# Stepwise changes to a nanobody against a DUF1795 domain protein

The target was the DUF1795 domain-containing protein from Phycisphaerae bacterium.

Target sequence: MSRTLAALLVCSSGLAAVAGRQSAGRLRFERNGFSIQALEGQPGDAPYTALMMFLPPSKGFAPNVNVVIQPYAGTIDEYAALSKKQFVAGKFKLIREAKVGKVGVLFEYSGRLQGRQLRWYARAILRGDKVYLVTATATKDQWAGVSGKLKACVDSFEIGKGEAPAAPASK

Starting nanobody, numbered sequentially along the chain: EVQLVESGGGQVETGGSLRLSCQASGSDLLIIIMAWFRQRPGKEREFVATIILLMMMPTYGSSVKGRFTISRDNAKSTVYLQMNSLKPEDTAVYYCYAEEGLRRSWGQGTQVTVSS

Predicted structure:
Amino acid sequence: MSRTLAALLVCSSGLAAVAGRQSAGRLRFERNGFSIQALEGQPGDAPYTALMMFLPPSKGFAPNVNVVIQPYAGTIDEYAALSKKQFVAGKFKLIREAKVGKVGVLFEYSGRLQGRQLRWYARAILRGDKVYLVTATATKDQWAGVSGKLKACVDSFEIGKGEAPAAPASK
Amino acid sequence: EVQLVESGGGQVETGGSLRLSCQASGSDLLIIIMAWFRQRPGKEREFVATIILLMMMPTYGSSVKGRFTISRDNAKSTVYLQMNSLKPEDTAVYYCYAEEGLRRSWGQGTQVTVSS
């Protein structure tokens, strides 16, 4: 039954899904040697975390990259302006802002959250009625050692054209 | 594990305002999203508002957009829901929600009652 909200990847449950098309809706983790059919659900009004990936932790924090997908009905310029207002409200320091194509924005920023001094590198990309927010996070102390890997991961994010890639499993 | 404590519920007349608070404590992981959901009498729990803490970006359910505002005080680890122009259909138990890494946590809820 596919009434479930579109919560992907972070769910380790064995929720039943219709095993249909191997190429459409399939999530592929080629470096890790596996793929899995996406757990489908009708999108609601709520944003959700679609993906989280971690580097090894140190001093109680694991540097990470996550993808959040959120409904959004404005322009990317309006999104960026609102984000900057929110950085001020949250007392985050904007380090760098850049355009990413015609419908994306990059932010590098820092601030204190949950008792930790953190650094972020994030891309927000508008497509249709959604923003895809891809964010790398590490502590200030970790940043010099991990930022290259984190930024490369974030910068590699692409929104597909709906084409299904080759199925990873043939048997 | 994060613990979420809501406060600020109560009774108010139609057209009135309330401000809910949700304080998060005991988190071992980065909280990515904090949100408010509500459960109206006889209905399923539904999305009200969220704030994505990484970009501080708010998102609202269609029935509350323009009337409700979510915000955060990072120093107090507290998320607020300012509810204006309240209507009888806003009567519900309001729940705080957080995503801490992969863990999803809920508060115990606070009752909001909007009288005619």

All structures and outcomes below were computed, so they are plausible predictions that no measurement has checked.

## I52P/M56D/L102S

In the binder's CDR2, I52 had rested against target P47, V68 and Q70, and M56 against target Q86, G90 and F92. In CDR3, L102 had touched target M52.

The combined change severely compromised predicted affinity, so the starting design remained the template, the best design so far. No reliable bound arrangement emerged. Lost hydrophobic contact was a plausible cause, though no single change could be blamed.

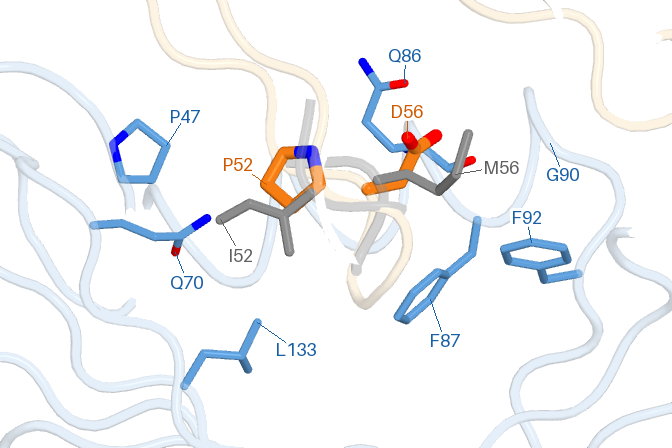
M56D and I52P near target P47, Q70, Q86 and F92, with old side chains gray, new ones orange and target residues blue. Throughout, dashed lines are the polar contacts of just the one model drawn; the text goes by what most predictions agree on, which may be fewer bonds.

## I31T/I32K/M56Y

CDR1 residue I31 had contacted target Q114 and hydrogen-bonded to it through the backbone, while I32 had met target M52 and N66. Binder M56 had lain against target Q86, G90 and F92.

This variant was predicted to bind far worse and was dropped. It could not be placed on the target with confidence, perhaps because CDR1 became more polar or because the tyrosine fitted poorly.

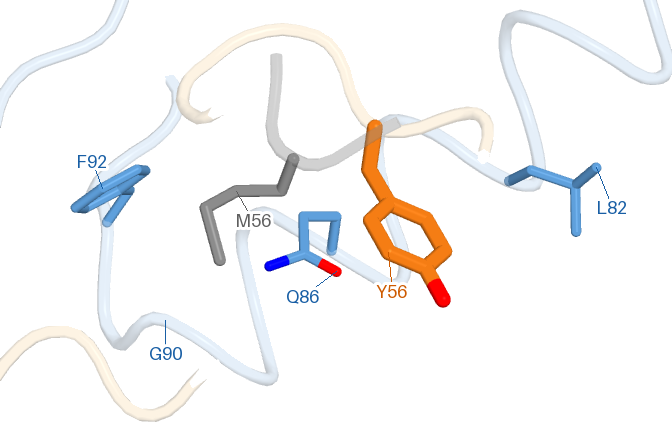
M56Y beside target L82, Q86, G90 and F92.

## T50Q

Binder T50, in CDR2, had sat against target P47.

With T50Q, modelled binding was greatly diminished, and the template stayed. The complex was too uncertain to assign contacts, but the longer glutamine may have lacked room beside the proline ring.

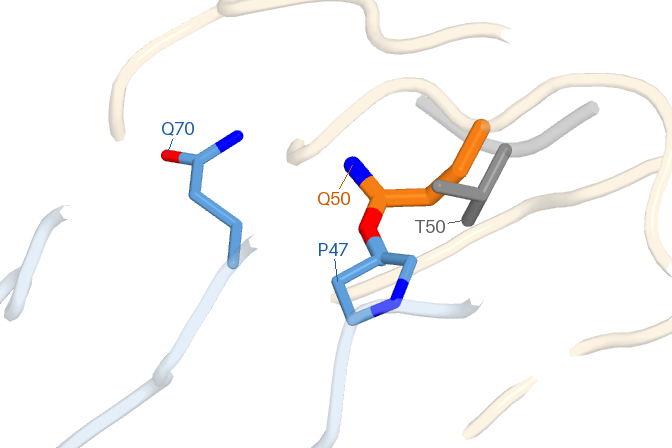
T50Q with target P47 and Q70.

## T50I

The same threonine next to target P47 became isoleucine, which is also branched but larger and nonpolar.

T50I made predicted binding weaker and was not kept. The isoleucine still met target P47, and binder L30 and M57 gained contacts, but binder I52 lost target V68. Together with the glutamine result, this suggested that size mattered here more than polarity.

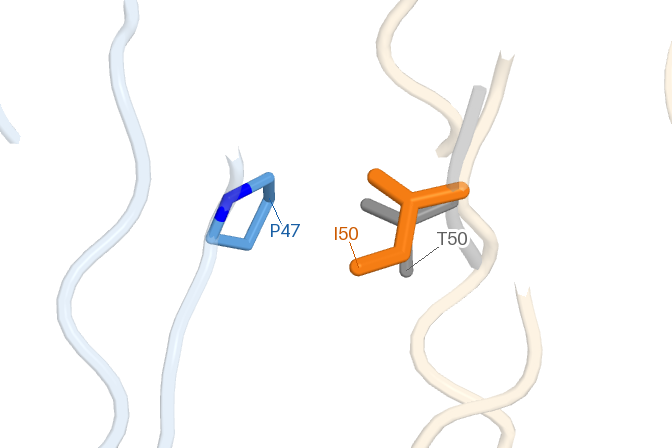
T50I next to target P47.

## L54W

CDR2 residue L54 had nestled against target W120 and T135, with a backbone hydrogen bond to target Y109.

The computed call on L54W was no real difference, leaving the template as it was. Tryptophan kept those contacts, reached target N66, V68 and L133, and hydrogen-bonded to target T135. Nearby, binder I52 traded target Q70 for L133. The site apparently had room for a large ring without rewarding it.

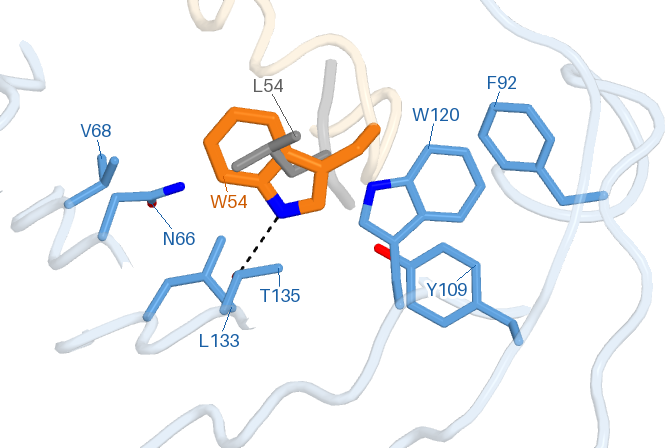
L54W among target N66, V68, Y109, W120, L133 and T135.

## L54M

Binder L54, the partner of target Y109, W120 and T135, was next changed to methionine.

The predicted outcome for binding was an improvement, and L54M entered the template. Methionine touched the same residues, while binder L30 lost target L113, so the contacts did not explain the gain. An unbranched, flexible side chain may simply have settled more comfortably.

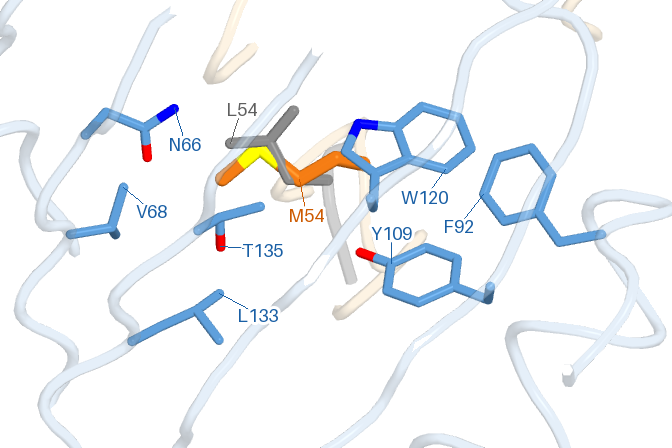
L54M among target F92, Y109, W120 and T135.

## L29F

In CDR1, L29 had engaged the target only through a backbone hydrogen bond to Q114.

The L29F change left predicted affinity about the same and was not adopted. The bond persisted, and binder framework residue N74 gained one to the backbone of target G90. Neither leucine nor phenylalanine lay against the target, which probably made the swap unimportant.

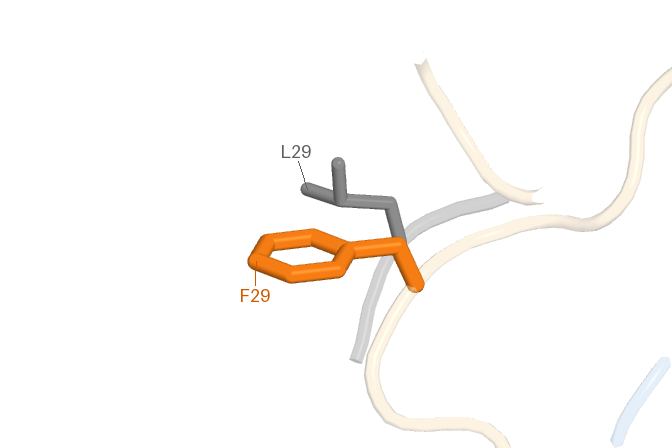
L29F, with no target residue near enough to draw.

## P58L

CDR2 residue P58 had leaned on target Q86.

The P58L variant was expected to bind worse, so proline stayed. Leucine touched the same glutamine, and the contacts offered no explanation. Proline restricts the backbone and may have helped hold CDR2 in shape.

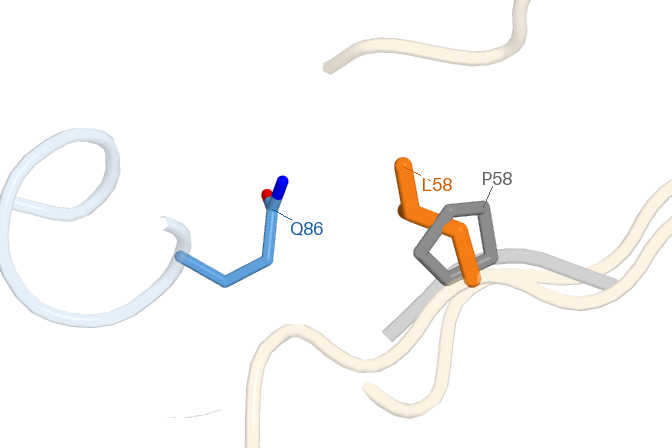
P58L beside target Q86.

## L29S/M54P/E99D

These changes spanned all three CDRs. Binder L29 had made its backbone bond to target Q114, M54 had contacted target Y109, W120 and T135, and E99 in CDR3 had hydrogen-bonded to target T49.

In this variant predicted binding was enhanced, and it became the template. Binder S29 and D99 kept hydrogen bonds to the same partners. P54 gave up the backbone bond to target Y109 but lay against target F92, Y109 and W120, and binder L30 gained target F61, Q114 and L118. Some contacts disappeared, including that of binder M56 with target F92. Proline often sits well against aromatic rings, but its share of the gain was not isolated.

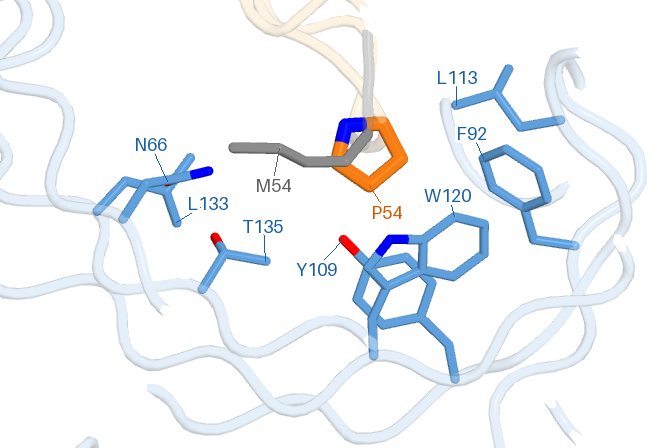
M54P among target F92, Y109, W120 and T135.

## S29L

Binder S29, whose backbone had bonded to target Q114, was returned to leucine while P54 and D99 stayed.

S29L made modelled binding weaker, so serine was retained. The bond survived, but binder M56 regained target F92 while losing target A89 and its backbone bond to target Q86. Serine therefore contributed in this template. A small polar residue may have suited a position where no tested side chain rested on the target.

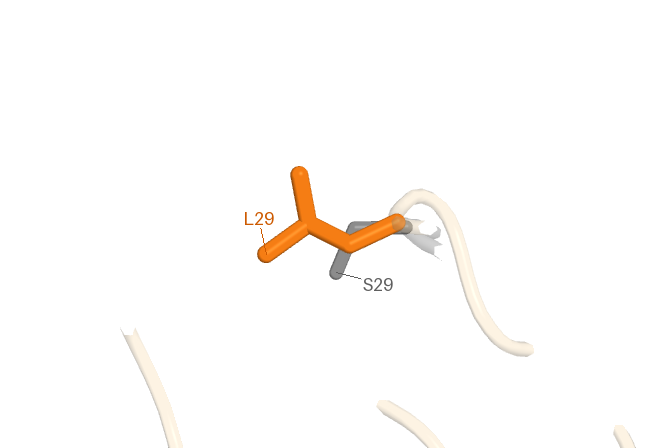
S29L, with no target residue close enough to show.

## S27E/I33T/M56F

In CDR1, S27 had only grazed target Q114, and I33 had contacted target Y48. Binder M56 had touched target Q86, A89 and G90, with a backbone bond to Q86.

The predicted verdict was far worse binding, and the template stood. Binder E27 met target Q114, T33 made no lasting contact, and F56 moved in among target Y79, S83, F87, F107, Y109 and L133. Binder M55 and M57 lost target Y109 and S83, respectively. Phenylalanine may have crowded its neighbours, although the CDR1 changes could also have been responsible.

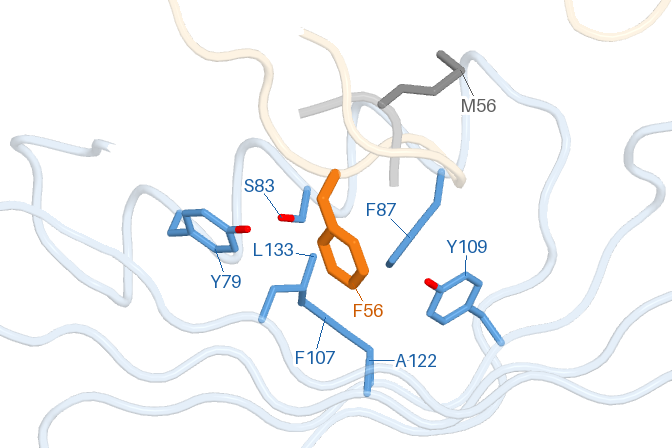
M56F among target Y79, S83, F87, F107, Y109 and L133.

## I33M

Binder I33, which had rested on target Y48, was changed alone to methionine.

The computed outcome for binding was essentially no change, and isoleucine stayed. Methionine kept target Y48 and extended to P47 and V68. The cost of ordering a flexible side chain may have offset the added contact.

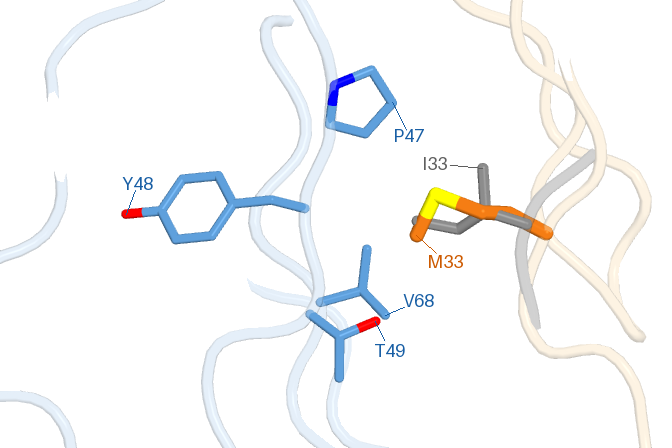
I33M with target P47, Y48, T49 and V68.

## T50L

Leucine replaced binder T50, which still lay against target P47.

The T50L change sharply reduced predicted affinity and was discarded. Leucine contacted the proline, but binder framework residue F47 no longer did, and binder M56 lost target G90. Like glutamine and isoleucine, leucine is larger than threonine, again suggesting limited room.

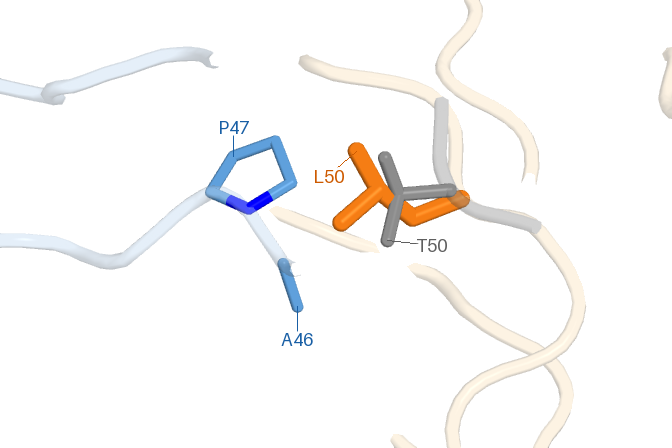
T50L beside target A46 and P47.

## D99V

CDR3 residue D99 had hydrogen-bonded to target T49.

The D99V variant was predicted to bind worse, so aspartate remained. Valine only brushed that threonine, and binder I32 lost target N66, though binder S27 gained a hydrogen bond to target Q114. Glutamate and aspartate had both bonded to target T49, and valine's inability to do so was the likely cost.

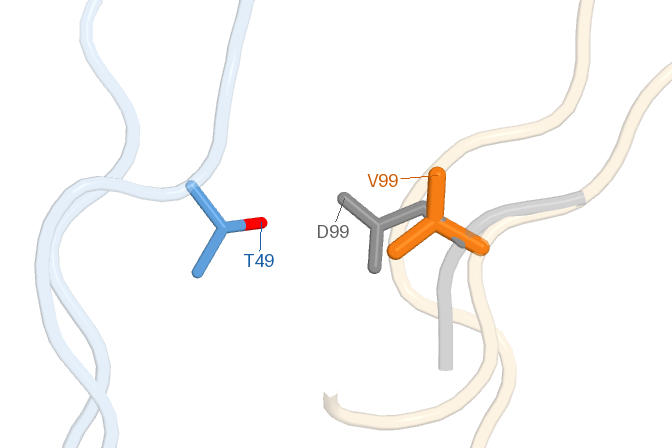
D99V next to target T49.

## M34E

Binder M34, at the end of CDR1, had made no consistent contact with the target.

With M34E, predicted binding was enhanced, and the change joined the template. Glutamate had no stable target partner either. Binder P54 gained target T135, M55 exchanged target Y109 for S83, and F47 lost target P47. The effect was presumably indirect, and these shifts did not clearly explain it. This position usually faces a nanobody's core, so a charge there could affect folding.

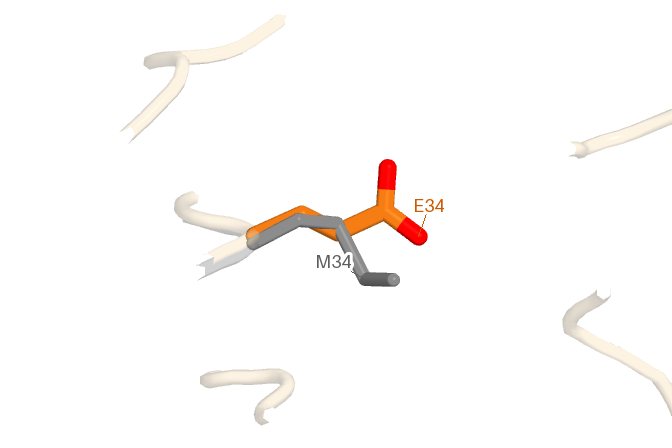
M34E, with no target residue within drawing range.

## The final design: L29S/M34E/L54P/E99D

This last template was the best overall. It was predicted to bind far better than the starting design, with a confidently modelled interface.

Final sequence: EVQLVESGGGQVETGGSLRLSCQASGSDSLIIIEAWFRQRPGKEREFVATIILPMMMPTYGSSVKGRFTISRDNAKSTVYLQMNSLKPEDTAVYYCYADEGLRRSWGQGTQVTVSS

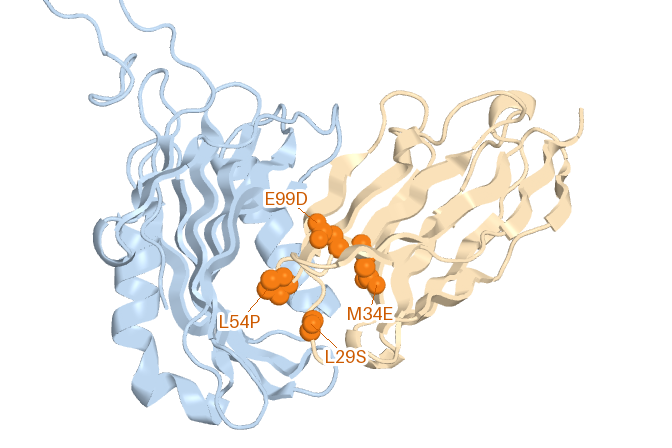
The final complex, with the target pale blue, the binder pale orange and side chains that differ from the start as orange spheres.

## What the predictions favored

A largely hydrophobic CDR2 carried much of the interface. Binder I52 met target P47, V68 and Q70, and P54 sat against target F92, Y109, W120 and T135. At position 54, methionine beat leucine, proline came within an improved combination, and tryptophan added nothing. Binder M55 covered target F87, F107 and L133, while M56 and M57 lay along the helical stretch from target Y79 to G90. Beside them, the predictions favored a small threonine at 50 and a rigid proline at 58.

In CDR1, the backbones of S29 and I31 held target Q114, with serine preferred over leucine at 29. Nonpolar L30, I32 and I33 covered target F61 and L118, M52, and P47 and Y48, respectively. The predictions also favored an acidic hydrogen-bond partner for target T49 at binder position 99 and, for unclear reasons, glutamate at 34.

They argued against enlarging binder T50, putting leucine at 58 or putting valine at 99. Every combination that replaced M56 while making another hydrophobic contact residue polar fared far worse, though the individual causes were unresolved. Extra contacts from a larger or longer side chain were not enough to improve predicted binding.